# Substitutions in a minibinder against phosphoribosylglycinamide formyltransferase

The target was phosphoribosylglycinamide formyltransferase from Bacillales, possibly a single domain of it.

Target sequence: METERLITTDKGLRLLARIRTICMALPETEEKIDGFGHTSFRVQDKPYVMMGQTGDVANLHLKTDKETQSLLLAREDDAYRMTPYIGRHGWVTAVHADPDADAAVWYELTELITEAYLRTAPKRLRNSFLRS

Starting binder sequence: NAELRALRSELSRLKRRLAYVTSDDDNKAMVAVYKKRGFPSSPEEIRELIKKVEKELEEAKKRQ

All structures and changes in binding described here were predicted by computation, and none was measured.

Step 1. The starting design served as the first reference, the best design so far. The substitution S9→L replaced a serine in the binder's first helix that hydrogen-bonded to target E108. The prediction was a large regression from the reference. Leucine lost that bond and only grazed target R75. Having no hydroxyl, it probably left the glutamate short of a polar partner while adding little packing in return.

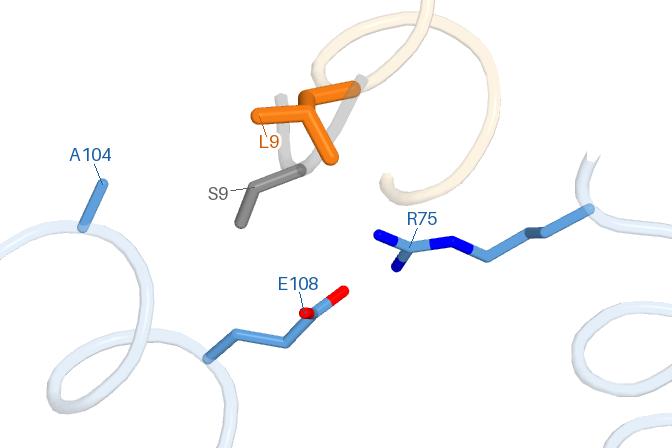
S9→L beside target R75, A104 and E108, with the old side chain in gray, the new one in orange and target residues in blue. In every panel, a dashed line is a polar contact in that particular model; the text counts only contacts that most of the models share.

Step 2. S9→Y/K61→R changed the same serine along with a lysine in the third helix that formed a salt bridge with target E76. Predicted engagement of the target was reduced relative to the reference. R61 kept the bridge, and Y9 lay against target R75, A104, V105 and E108 without the serine's hydrogen bond. Binder S12 and R16 picked up polar contacts to E108 instead. The ring may have been too bulky here, although the two substitutions were not tested separately.

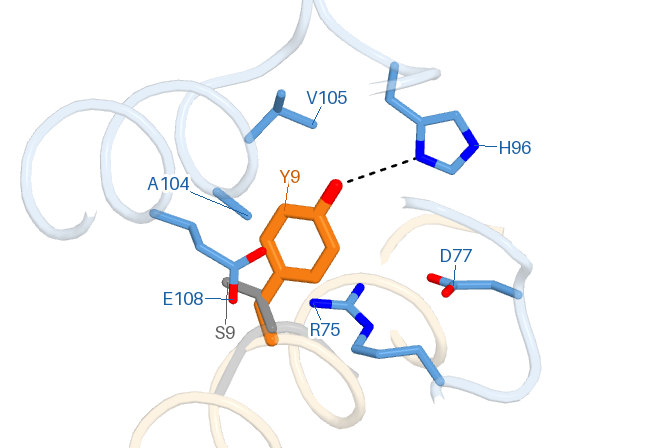
S9→Y with target R75, A104, V105 and E108 among the surrounding residues.

Step 3. S12→A removed the hydroxyl from a first-helix serine that rested against target R75. The predicted binding verdict was unfavorable. Alanine still touched R75, so the contacts did not explain the loss. A small polar group may simply have suited the arginine's surroundings better than a methyl group did.

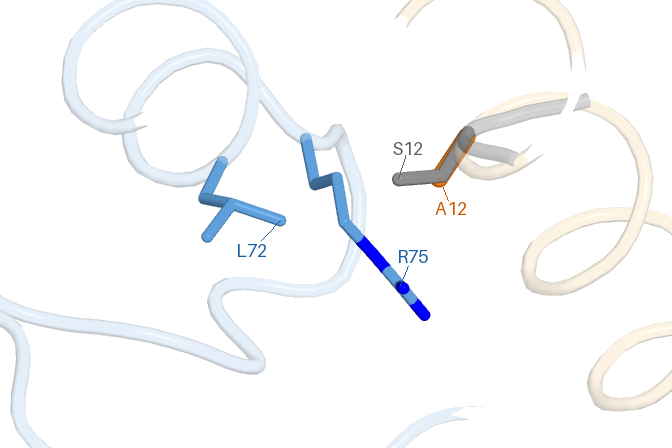
S12→A near target L72 and R75.

Step 4. F39→V shrank a binder loop residue that only brushed target Y107. In the prediction, this was a regression from the reference. Valine made no lasting contact with the target, and both the salt bridge from binder R17 to target E111 and the hydrogen bond from binder Y34 to target E115 disappeared. The phenylalanine had probably helped indirectly, holding its neighbors in position.

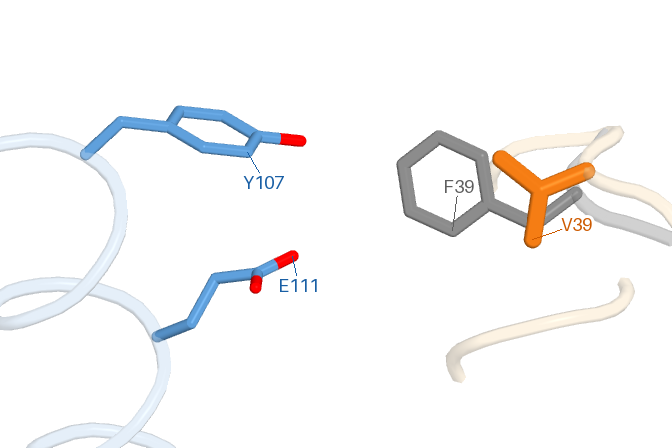
F39→V with target Y107 and E111.

Step 5. R16→M/Y20→R altered two residues of the first helix. Binder R16 had lain against target T68 and L112 and formed salt bridges with E111 and E115, while binder Y20 had rested on E115 and hydrogen-bonded to T68, E115 and R119. Modelled engagement fell below that of the reference. M16 preserved the packing but could not form the bridges. R20 paired with target D65 and E115 and bonded to T68, yet it brought a positive charge close to target R119. That repulsion, the missing charge at 16 or the missing ring at 20 could each have contributed.

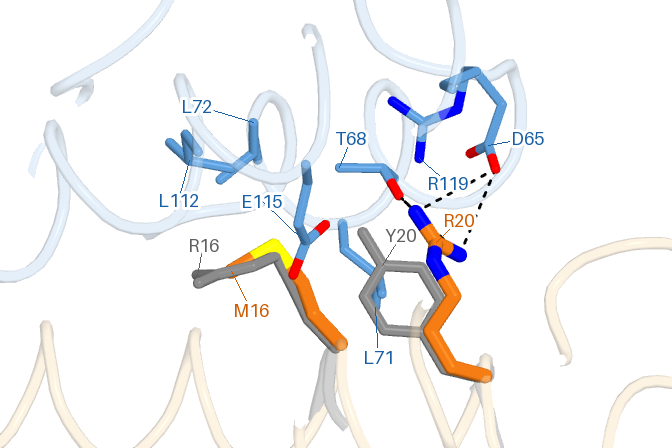
R16→M/Y20→R among target D65, T68, L112, E115 and R119.

Step 6. A29→V enlarged a second-helix alanine that touched target R126. The computed verdict on binding was favorable, and this variant became the reference. Valine contacted the same residue, with no new partner. The long arm of an arginine offers nonpolar surface, which the added methyl groups plausibly covered more fully.

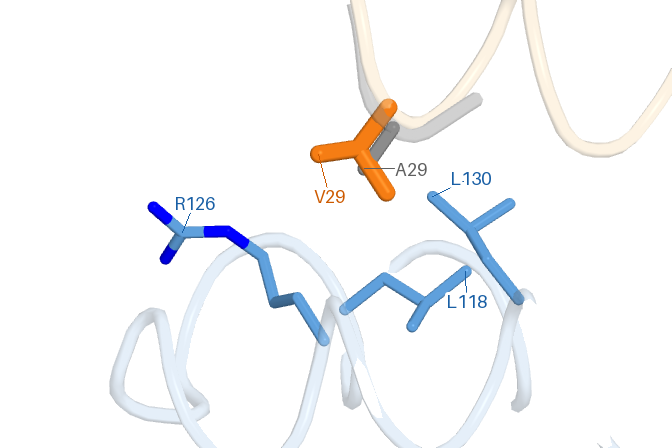
A29→V facing target L118, R126 and L130.

Step 7. V29→I lengthened that side chain, which still leaned on target R126, by one carbon. The model showed an improvement on the reference, and I29 was carried forward. Isoleucine reached target L118 and L130 as well as R126, while binder V33 gave up its contact with L130. The progression from alanine through valine to isoleucine suggested a hydrophobic patch that the original residue had underfilled.

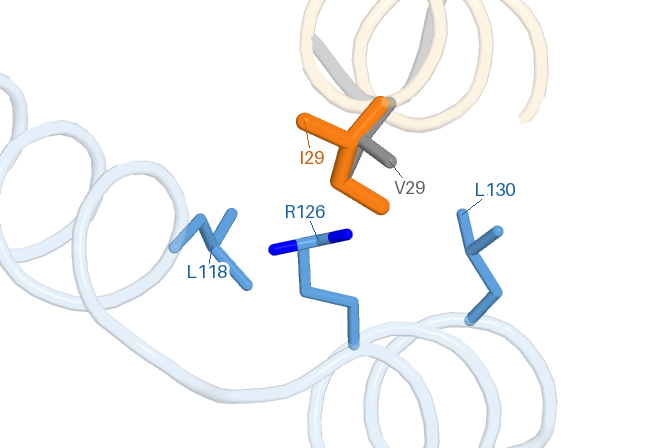
V29→I with target L118, R126 and L130.

Step 8. A19→P put proline into the first helix, where alanine had sat against target E67. Engagement was predicted to drop relative to the reference. Proline only skimmed target E67 and L71. Nearby contacts were rearranged: despite some gains, binder K15 lost target L71, binder R16 lost its bridge to E115, and binder Y20 traded T68 for D65. Proline lacks the backbone NH that a helix uses for hydrogen bonding, so it probably distorted this stretch.

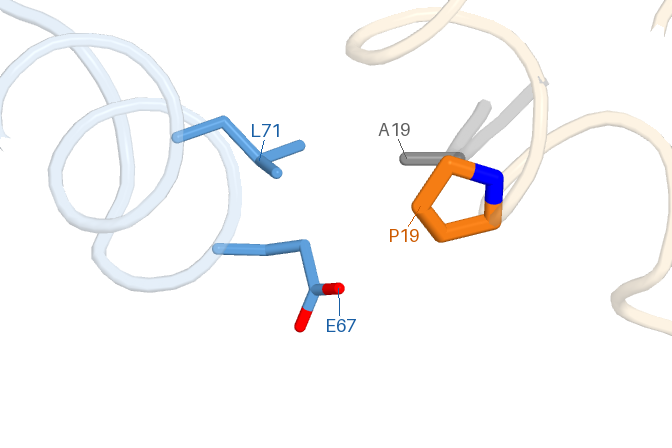
A19→P beside target E67 and L71.

Step 9. K36→R exchanged a second-helix lysine that lay along target L130 and hydrogen-bonded to the backbone of L130 and S132. The predicted verdict was neutral, and the reference kept K36. Arginine retained the packing and the bond to L130, though not the bond to S132. Either long, positive side chain seemed able to serve the backbone carbonyls at the end of the target chain.

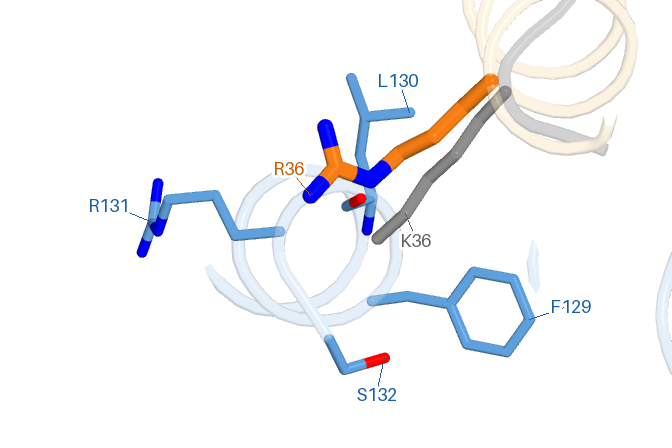
K36→R at target F129, L130, R131 and S132.

Step 10. R16→K replaced the binder arginine that bridged target E111 and E115 and lay against T68 and L112. The prediction showed essentially no change from the reference, so R16 stayed. Lysine maintained the salt bridges and rested on T68 and E115. Binder R13 lost its hold on target E111, while binder S12 gained a hydrogen bond to target R75. The positive charge appeared to matter more than the group carrying it.

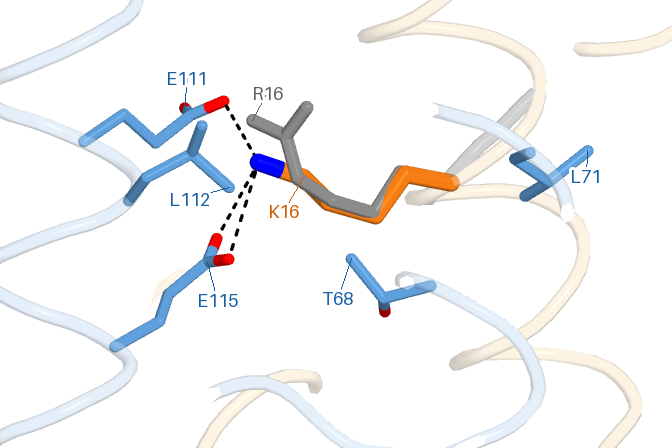
R16→K with target T68, E111, L112 and E115.

Step 11. K36→Y placed an aromatic ring where the lysine had bonded to the backbone of target L130 and S132. Computed engagement was reduced relative to the reference. Tyrosine made only glancing contact with target L130, R131 and S132. Binder V33 regained L130, but binder I29 lost L118. Since arginine had been tolerated, the likely problem was the loss of a flexible, charged donor able to reach the backbone.

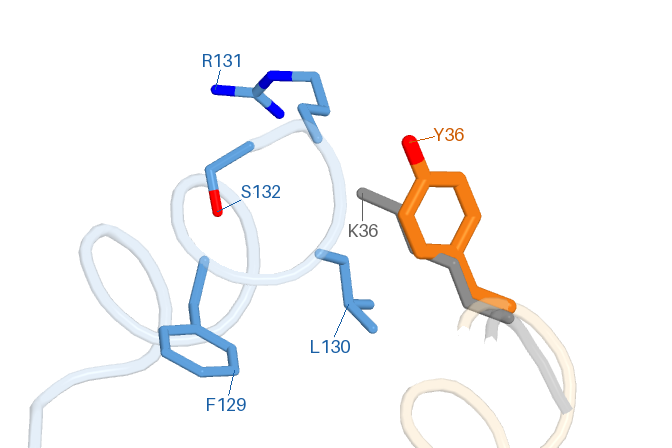
K36→Y near target L130, R131 and S132.

Step 12. R17→L/Y20→F removed two polar groups from the first helix. Binder R17 had formed a salt bridge with target E111, and the hydroxyl of binder Y20 had bonded to target T68, E115 and R119. For the pair, the predicted binding verdict was favorable, and both substitutions entered the reference. L17 had no stable target contact, while F20 kept the ring against E115. Binder R37 took over the bridge to E111, and binder K36 no longer lay against target L130. Polar contacts must repay the cost of shedding water, and the lost ones may have been worth little, but neither substitution could be credited alone.

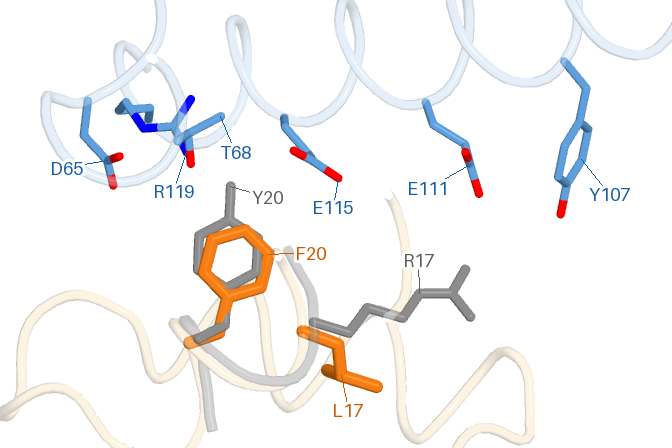
R17→L/Y20→F with target T68, E111, E115 and R119.

Step 13. L57→W enlarged a third-helix residue that had marginal contact with target E76. The model gave no real change from the reference, and L57 was retained. Tryptophan found no steady partner on the target. Binder R8 gained a bridge to target D77 but moved near the like-charged R75, and the bridges from binder R37 and K61 were lost. The contacts did not make clear why these shifts evened out.

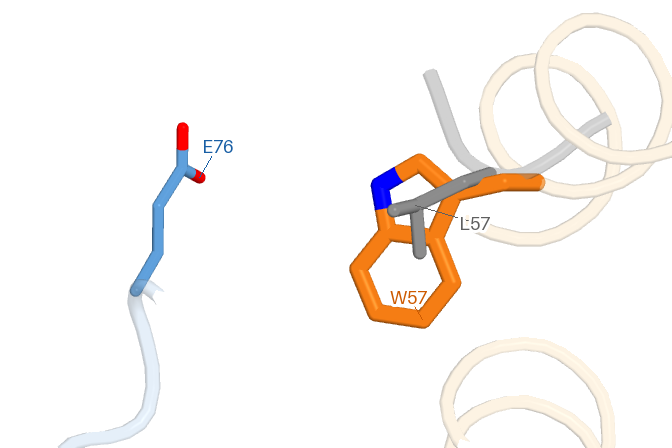
L57→W near target E76.

Step 14. S12→K introduced a long, positive side chain where serine had rested against target R75. Predicted engagement was sharply reduced relative to the reference. The variant could not be placed on the target with confidence, so its contacts were unknown. Lysine may have crowded the site and repelled R75. Together with the alanine result, this pointed to a need for something both small and polar.

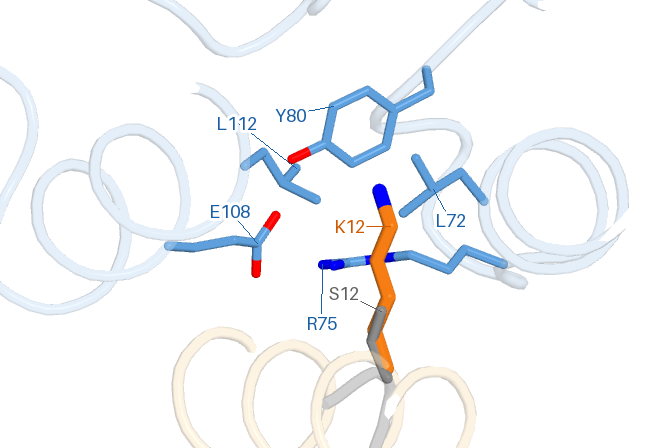
S12→K laid onto the earlier design's pose, with target L72, R75, Y80, E108 and L112.

Step 15. S9→R/R13→Y changed the serine bonded to target E108 and a first-helix arginine that lay against target Y107 and E111, forming a salt bridge with the latter. The computed verdict was strongly unfavorable. Again, no reliable bound arrangement emerged. Every larger residue tried at position 9 had appeared in a poorer design, which suggested limited room, but removing the charge at 13 could also have been responsible.

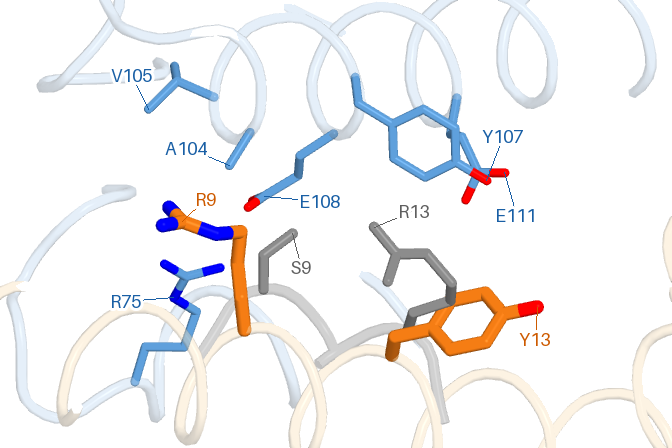
S9→R/R13→Y with target R75, Y107, E108 and E111.

Step 16. Y34→M/R37→Y replaced two second-helix residues. Binder Y34 had pressed against target E115 and hydrogen-bonded to it, and binder R37 had bridged to target E111. The predicted result was a large regression from the reference. M34 hardly reached E115, Y37 hardly reached target F129, and binder M30 lost contact with target R119. Stripping partners from both glutamates was the likely cause, though each substitution's share was unknown.

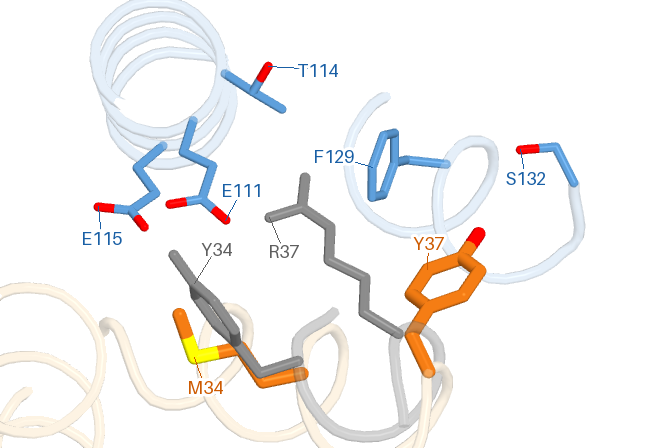
Y34→M/R37→Y with target E111, E115 and F129.

Step 17. F20→N exchanged the ring lying on target E115 for a short amide. Modelled engagement fell far below that of the reference. Asparagine held no consistent target contact. Binder M30 lost target R119 and binder R37 lost its bridge to E111, against minor packing gains by binder S9 and K36. Because this substitution was made alone, it gave the clearest hint that the aromatic ring at 20 supported this part of the interface.

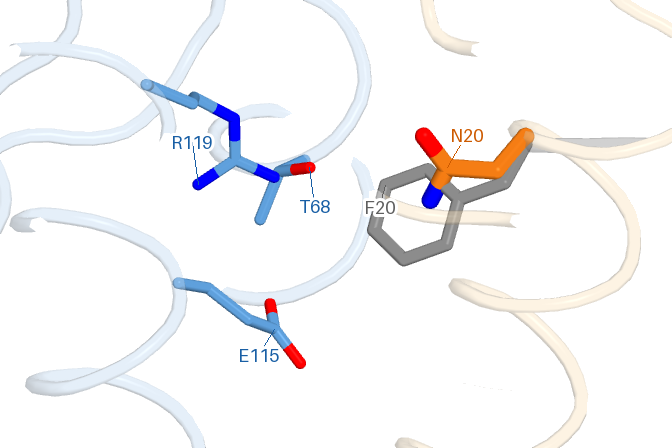
F20→N near target T68, E115 and R119.

Step 18. L57→M varied the third-helix leucine that just reached target E76. The predicted binding verdict was neutral, and the reference stood. Methionine touched E76 just as lightly, and binder S9 added some packing against target E108. As with tryptophan, the position seemed too peripheral to matter much.

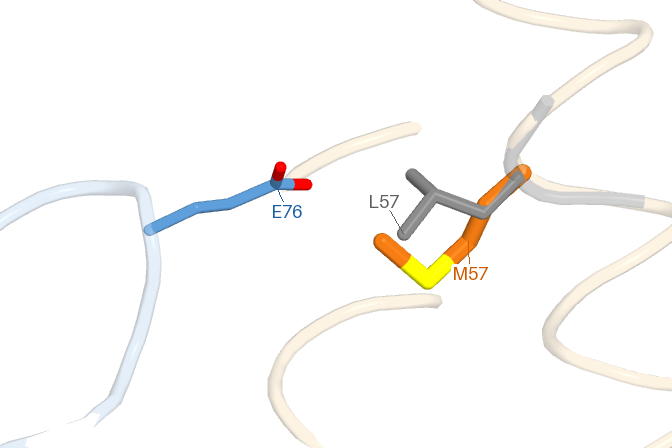
L57→M beside target E76.

The best design overall was the one from step 12, carrying R17→L/Y20→F/A29→I relative to the start. It was predicted to bind far better than the starting design, with a confidently modelled interface.

Final binder sequence: NAELRALRSELSRLKRLLAFVTSDDDNKIMVAVYKKRGFPSSPEEIRELIKKVEKELEEAKKRQ

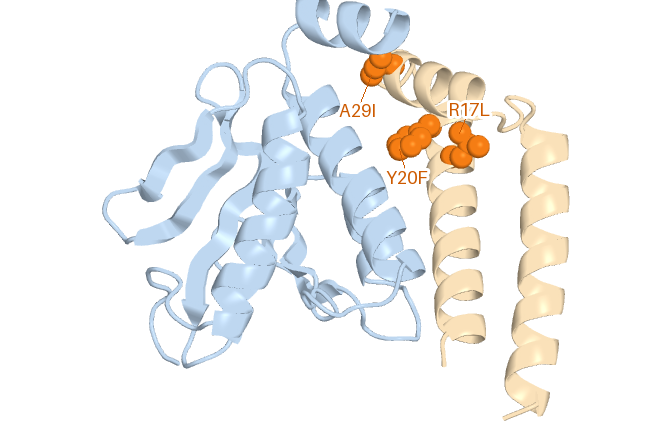
The whole final complex, with the target in pale blue, the binder in pale orange and the side chains that differ from the start as orange spheres.

The predictions favored a binder whose first two helices supplied partners for the target's acidic residues and covered the neighboring hydrophobic patch. Target E111 and E115 were met by positive side chains at binder positions 13, 16 and 37 and by the hydroxyl of Y34, with lysine as acceptable as arginine at 16. Position 20 favored an aromatic ring, whose hydroxyl was dispensable, at least alongside L17. Position 29 did best with isoleucine against target L118, R126 and L130, and position 36 suited lysine or arginine reaching the target backbone. Small, polar serines were preferred at 9 and 12, facing target E108 and R75, while position 57 tolerated both replacements tried.

The changes to avoid, according to the predictions, were bulk at 9 or 12, alanine at 12, proline at 19, a short polar residue at 20, tyrosine at 36, valine in place of F39, and removing a partner of target E111 or E115 with nothing to take its place.